The target is the LPS export ABC transporter periplasmic protein LptC, from Cytophagales.

Target sequence: MREAEHVEMFYSEAQVVKVKMLADLVYEFQNGDREFPKGIYLEFFDETGNLSSTLRANHAYYFKNEDQWRARGKVEVINLAKNEQLNTEELFWRPTKEEIHTESFVTIRMQNEVIYGEGLEAKQDMSSYTIKKPQGEFTIEENETPR

Starting binder: MTLRIRFENGHYIEVRARLKNDDDDDDDDDDDDDEARTFLERLATILYIIIRSRAGAKDLKMISAEVIQ

The two are predicted to dock like this:
């Protein structure tokens, strides 16, 4: 097992940062798994360098053999470009398949509605999704934010 | 410590971290830069795993890796 602290990582294309990752503590295990005991924070940027989405969790684990992430603790995924937000306590994520899922309670705020339920299977961009046990929804007026 | 990994087409990953060697620290006579470079490269795979589904990043080929201040 190896340990790194205060990890900052950047992926850039043509001198434009496209992805930034922060983790205060990272463990790497001999099997190639990684653990993030103090959480992760990810920022994704669009082609003009503007922040387009974020992911945050208090704990994360990467399962190398399954090519799958597990985020735990106040999991928050924000799509700033679409003004959408997902909150849950545990989220599994396969970036290479662009899929997310959870068995936990999930709240999804979309442009014109808020949806609640237990369990989610979805594409990462929410282009298709299924809430396993829907518990509520309501329609919101445009522009929830105060002016 | 900072590692920059360069890919084709001017793409790159930078990794900055403070490395701890608590659990593996009996290799005092090893090339510390080579061990640190290897670990930083493995950390960079975290970011590569995240980005490789994106168009343009799927088939990136690493050209070089360089430790910088």
């Amino acid at each position: 097992m190896r340990e790194a602290e205060h990890v900052e990582m950047f992926y850039s294309e043509a001198q434009v940062v496209k992805v930034k990752m922060l983790a205060d503590l990272v463990y790497e295990f001999q099997n190639g798994d990684r653990e993030f005991p103090k959480g992760i924070y990810l920022e994704f940027f669009d082609e003009t360098g503007n922040l387009s989405s974020t992911l945050r969790a208090n704990h994360a684990y990467y399962f190398k053999n399954e090519d799958q992430w597990r985020a735990r603790g106040k999991v928050e995924v924000i799509n700033l470009a679409k003004n959408e937000q997902l909150n849950t306590e545990e989220l599994f994520w396969r970036p290479t398949k662009e899929e997310i899922h959870t068995e936990s309670f999930v709240t999804i705020r979309m442009q014109n509605e808020v949806i609640y339920g237990e369990g989610l299977e979805a594409k990462q961009d929410m282009s298709s999704y299924t809430i396993k046990k829907p518990q509520g929804e309501f329609t919101i007026e445009e522009n929830e934010t105060p002016r | 410590m900072t590692l920059r990994i360069r890919f084709e087409n001017g793409h790159y990953i930078e990794v900055r971290a403070r490395l701890k060697n608590d659990d593996d620290d009996d290799d005092d006579d090893d090339d510390d830069d080579d061990e640190a470079r290897t670990f930083l490269e493995r950390l960079a795979t975290i970011l590569y795993i995240i980005i490789r589904s994106r168009a343009g990043a799927k088939d990136l080929k690493m050209i070089s890796a360089e430790v910088i201040q």

Every structure and outcome here is a model's prediction, untested by experiment.

Q: Does changing the binder's arginine 18 to histidine leave predicted binding better or worse?

A: Neither; it looks about equal, and the starting design stays. This strand position loses its salt bridge to target Glu5 but keeps the backbone hydrogen bond, so the charge seems dispensable.

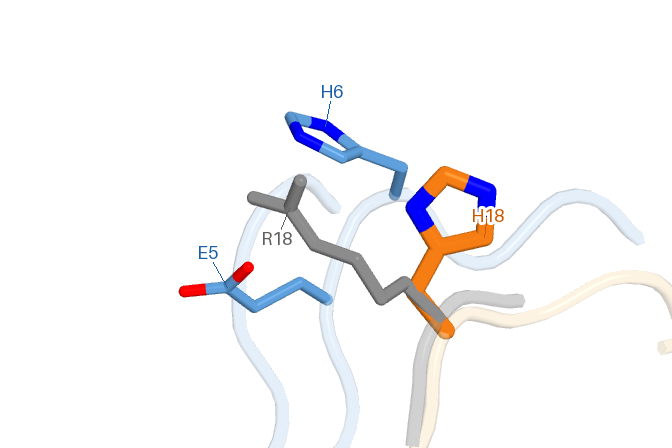
Arginine 18 to histidine near target Glu5 and His6, with the old side chain gray, the new one orange and target residues blue. In every panel, a dashed line is a polar contact in that particular model; the discussion ignores those that don't recur across predictions.

Q: Do glutamate 14 to proline, isoleucine 46 to leucine and isoleucine 49 to methionine weaken predicted binding?

A: Yes, greatly, and the mutant cannot be placed reliably. The binder's helical isoleucines had touched target residues including Met21, Trp69 and Tyr62, while its Glu14 paired backbones with target Phe10. Proline lacks an amide hydrogen and may disrupt that pairing, though no substitution is isolated.

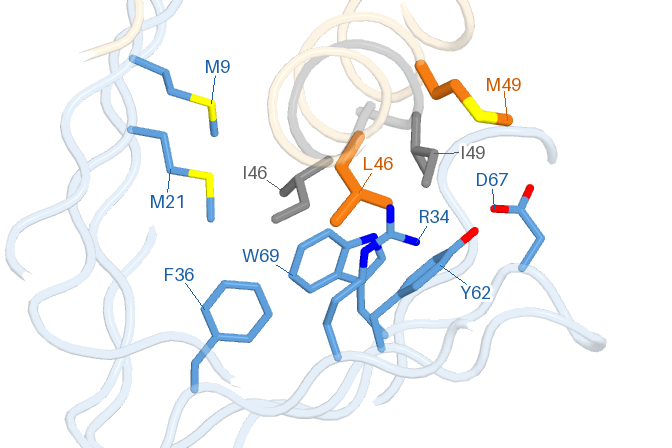
Isoleucine 46 to leucine and isoleucine 49 to methionine near target Met21, Tyr62 and Trp69.

Q: Are arginine 42 to tyrosine, leucine 43 to valine and isoleucine 46 to proline a predicted upgrade?

A: No, a downgrade. On the binder's helix, position 42 loses its salt bridge to target Glu28, position 43 shifts from target Val26 to Val7 and Met9, and position 46 leaves target Met9, Met21 and Phe36. Proline may also distort the helix.

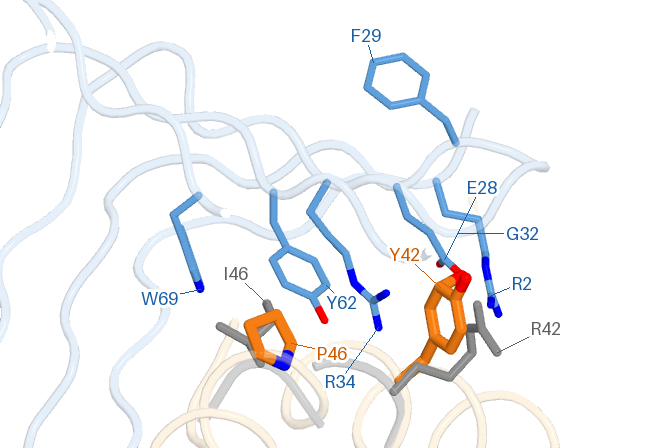
Isoleucine 46 to proline and arginine 42 to tyrosine near target Glu28, Arg34 and Trp69.

Q: Is binding predicted to be better or worse with tyrosine 12 to leucine, alanine 17 to tryptophan and arginine 18 to tyrosine?

A: Far worse, with no dependable bound structure. These binder strand positions had met target Ser12, Val7 and Glu5, respectively. Tryptophan may crowd a space suited to alanine, but the cause is uncertain.

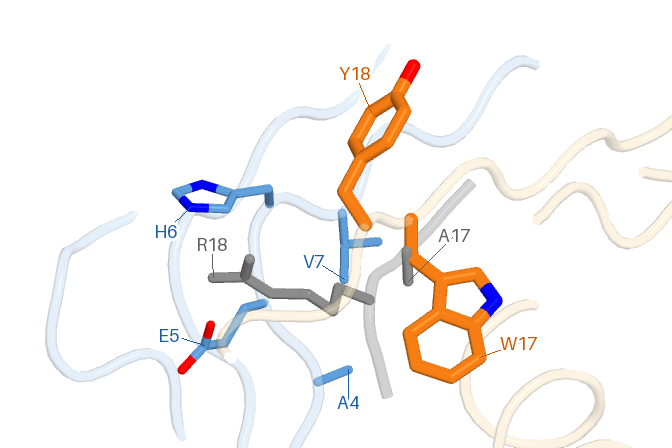
Arginine 18 to tyrosine and alanine 17 to tryptophan near target Glu5 and Val7.

Q: Does tyrosine 12 to serine make this a weaker binder in the model?

A: No, a much stronger one, and it becomes the best design so far. The backbone bond to target Ser12 survives without the ring. Binder Glu14 and Arg16 now touch target Phe10, and binder Arg54 forms a salt bridge with target Glu13. Perhaps the smaller side chain lets the strands settle together.

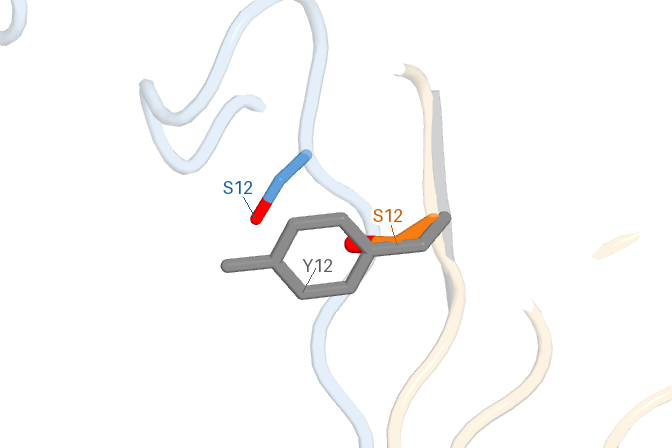
Tyrosine 12 to serine opposite target Ser12.

Q: Are glycine 10 to leucine, phenylalanine 39 to methionine and arginine 54 to glutamine a predicted upgrade?

A: No, a steep downgrade, leaving the binder's placement uncertain. Its Phe39 had rested against target Arg2 through Ala4 and Glu28, and glutamine cannot keep the salt bridge to target Glu13. The loop glycine, which only grazed the target, may supply needed backbone flexibility.

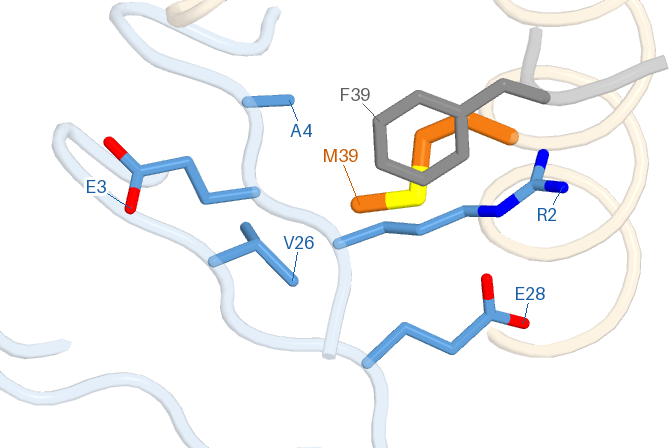
Phenylalanine 39 to methionine near target Arg2, Ala4 and Glu28.

Q: Do leucine 19 to asparagine, isoleucine 46 to valine and alanine 57 to glycine leave predicted binding better or worse?

A: Far worse. The shorter valine loses target Phe36, the faint contacts at binder positions 19 and 57 fade, and binder Arg54 loses its salt bridge. These modest losses do not fully explain the drop.

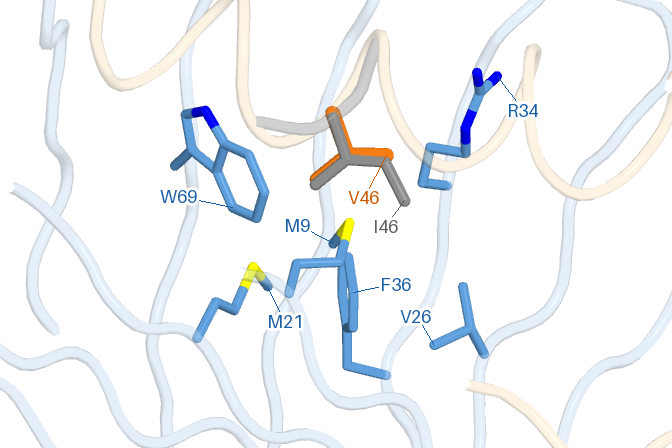
Isoleucine 46 to valine near target Met21, Phe36 and Trp69.

Q: Do arginine 42 to serine, leucine 47 to phenylalanine and alanine 57 to valine weaken predicted binding?

A: No, they strengthen it, and this mutant is carried forward. Serine trades a salt bridge for hydrogen bonds to target Glu28 and Arg34, and removes a positive charge near target Arg2. Phenylalanine keeps leucine's contacts from the helix and adds target Met21, while the loop valine settles against target Tyr11. Any of these could contribute.

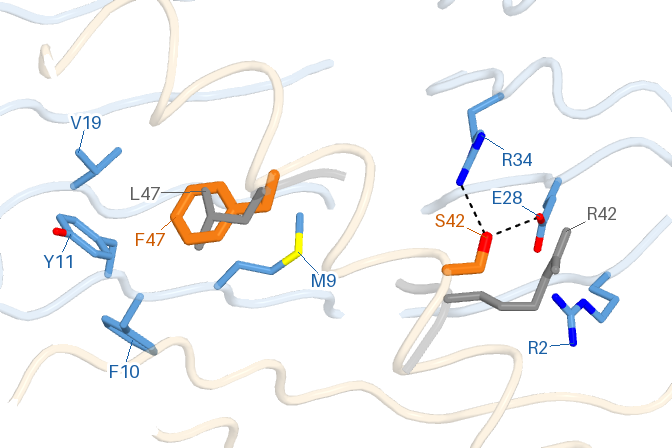
Leucine 47 to phenylalanine and arginine 42 to serine near target Met9, Tyr11, Glu28 and Arg34.

Q: Are arginine 16 to histidine, aspartate 22 to methionine and serine 42 to glutamine a predicted upgrade?

A: No, a large downgrade. The binder's strand loses its salt bridge to target Glu8, and glutamine fails to reproduce serine's side-chain hydrogen bonds. Both polar losses may matter; loop position 22 hardly reaches the target either way.

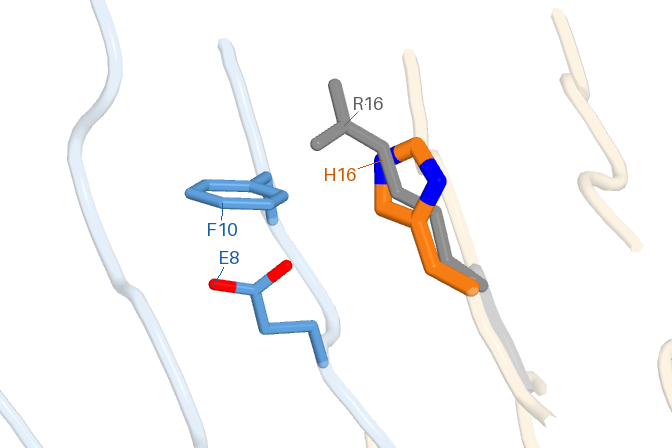
Arginine 16 to histidine near target Glu8 and Phe10.

Q: Is binding predicted to be better or worse with histidine 11 to lysine, arginine 54 to methionine and alanine 55 to leucine?

A: Better, making this the best design so far. At the helix's end, leucine reaches target Tyr11, Val19 and Phe44, where alanine only brushed Val19. Methionine keeps arginine's contacts with target Phe44, Trp93 and Gln124, probably suiting the rings better without a charge. On the strand, lysine stays against target Tyr11 and Glu13 but loses a hydrogen bond.

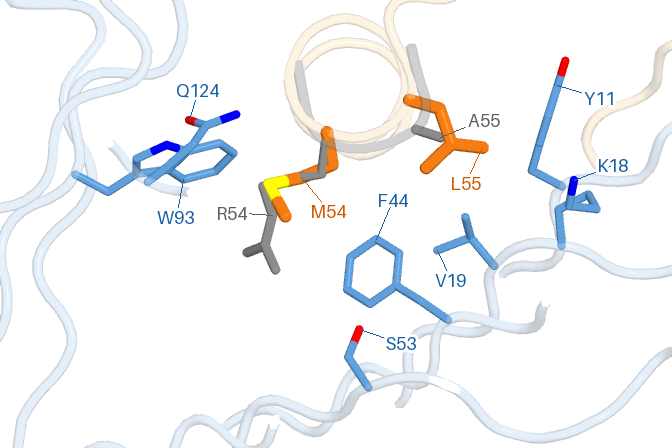
Arginine 54 to methionine and alanine 55 to leucine near target Tyr11, Val19, Phe44 and Trp93.

Q: Do threonine 38 to aspartate, phenylalanine 39 to glutamine and lysine 61 to arginine weaken predicted binding?

A: No, it is about unchanged, and the mutant is set aside. Aspartate turns a hydrogen bond with target Arg2 into a salt bridge. Glutamine gives up some packing but bonds to the backbone of target Glu3, so this part of the helix seems to tolerate polar residues. Binder position 61 has no lasting contact.

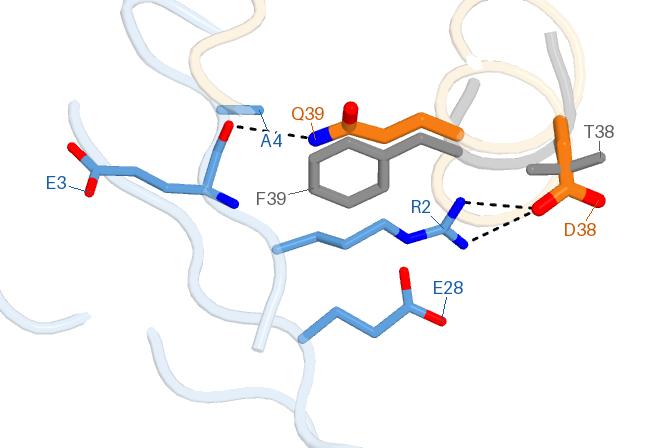
Phenylalanine 39 to glutamine and threonine 38 to aspartate near target Arg2 and Glu3.

Q: Are leucine 43 to aspartate, isoleucine 46 to valine and leucine 55 to tyrosine a predicted upgrade?

A: No, a severe downgrade. Aspartate gains a salt bridge to target Arg34 but abandons target Val7 and Val26. Valine keeps isoleucine's partners, while tyrosine exchanges target Phe44 for Lys18. Lost hydrophobic contact is a plausible cause.

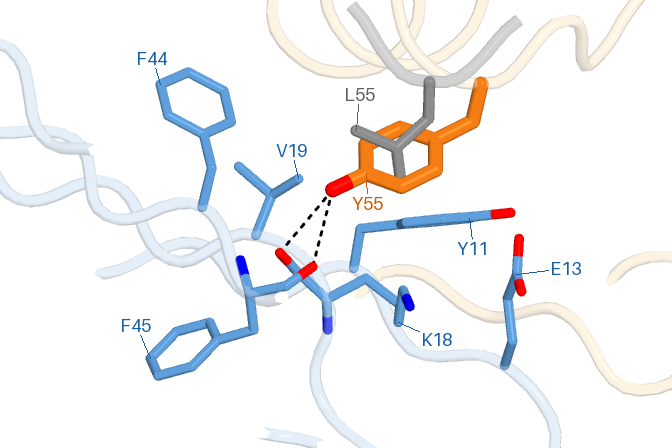
Leucine 55 to tyrosine near target Tyr11, Lys18 and Phe44.

Q: Does glutamate 35 to aspartate leave predicted binding better or worse?

A: Neither, so glutamate stays. This helix position loses a backbone hydrogen bond to target Arg2, which apparently contributes little.

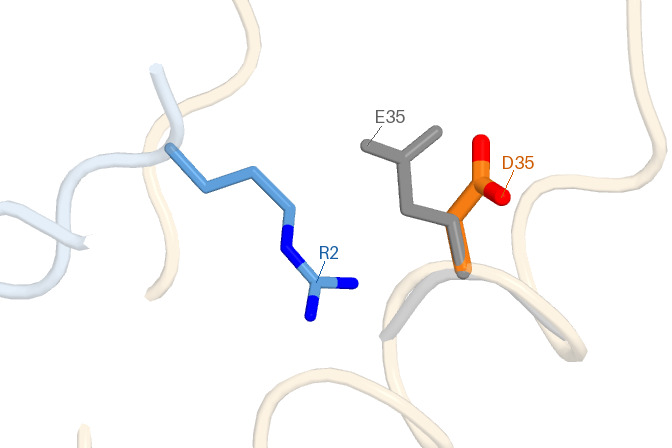
Glutamate 35 to aspartate near target Arg2.

Q: Do phenylalanine 39 to methionine, isoleucine 50 to phenylalanine and leucine 55 to asparagine weaken predicted binding?

A: Yes, they do. Methionine keeps the old contacts, but binder position 50 loses target Met21, and polar asparagine leaves target Tyr11, Val19 and Phe44. Binder Lys20 also loses its backbone bond to target Glu3, suggesting a wider shift.

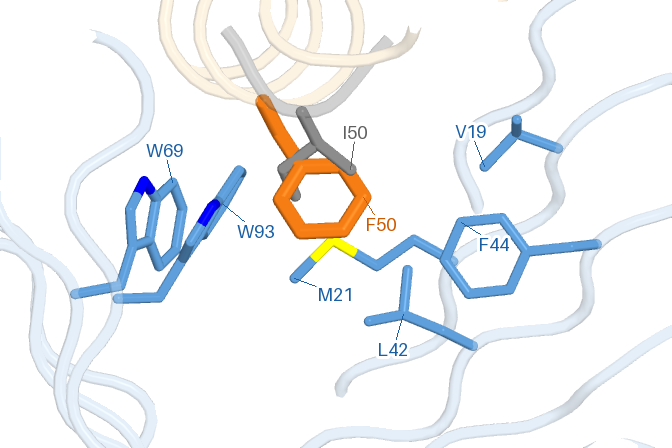
Isoleucine 50 to phenylalanine near target Met21, Phe44 and Trp93.

Q: Are phenylalanine 39 to tyrosine, phenylalanine 47 to leucine and isoleucine 50 to valine a predicted upgrade?

A: No, more of a sidegrade, and it is not kept. Tyrosine retains only target Arg2, and both smaller residues lose target Met21, with valine also leaving target Leu42 and Trp69. Binder Ile46 picks up target Met21, which may compensate.

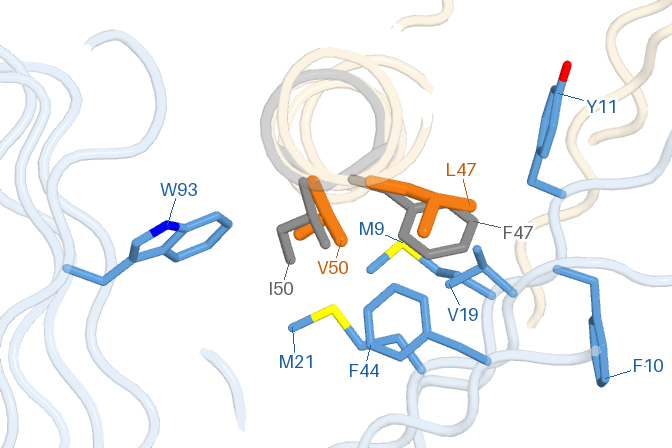
Phenylalanine 47 to leucine and isoleucine 50 to valine near target Met21, Phe44 and Trp93.

Q: Is binding predicted to be better or worse with serine 42 to glutamate, phenylalanine 47 to tryptophan and isoleucine 50 to valine?

A: Far worse. Glutamate forms a salt bridge with target Arg2 but sits near the like-charged target Glu28. Tryptophan bonds to the backbone of target Phe10 yet loses Tyr11, and valine touches only target Trp69 and Trp93. Since the previous mutant tolerated valine, repulsion or bulk is the likelier cause.

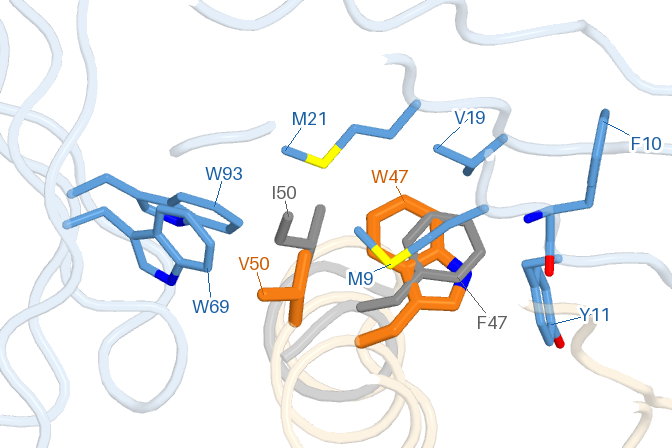
Phenylalanine 47 to tryptophan and isoleucine 50 to valine near target Phe10, Met21 and Trp93.

Q: Do serine 12 to aspartate, isoleucine 13 to leucine and alanine 17 to tryptophan weaken predicted binding?

A: Yes, it weakens. Aspartate keeps the backbone pairing, and position 13 remains marginal. Tryptophan adds contact with target Ala4, but binder Lys20 loses its backbone bond to target Glu3, as though the bulk pries the strands apart.

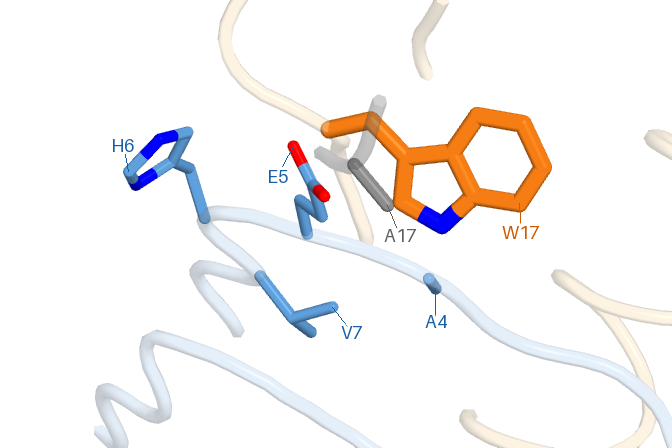
Alanine 17 to tryptophan near target Ala4 and Val7.

The best design overall, predicted to bind far better than the start, carries tyrosine 12 to serine, arginine 42 to serine, leucine 47 to phenylalanine, alanine 57 to valine, histidine 11 to lysine, arginine 54 to methionine and alanine 55 to leucine.

Final binder: MTLRIRFENGKSIEVRARLKNDDDDDDDDDDDDDEARTFLESLATIFYIIIRSMLGVKDLKMISAEVIQ

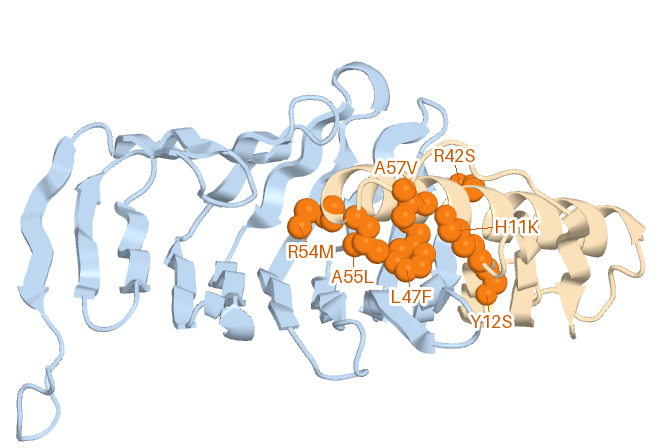
The final complex, with the target pale blue, the binder pale orange and side chains that differ from the start as orange spheres.

The predictions favor a binder that pairs its backbone with the target from Glu3 to Ala14 and lays a hydrophobic helix over the neighboring sheet. On the binder's strand, they favor serine at 12, the clearest single gain, alanine at 17, and arginine at 16 facing target Glu8.

On the helix, they favor serine at binder position 42, bonding to target Glu28 and Arg34, and hydrophobic side chains at 43, 46, 47, 50, 54 and 55, covering target Val7, Met9, Tyr11, Val19, Met21, Phe44, Trp69 and Trp93. Binder positions 18, 35, 38 and 39 appear more forgiving.

Judging from combined substitutions, the choices to avoid in the binder are proline at 14 or 46, valine at 46, tryptophan at 17 or 47, acids at 42 or 43, and polar side chains at 55.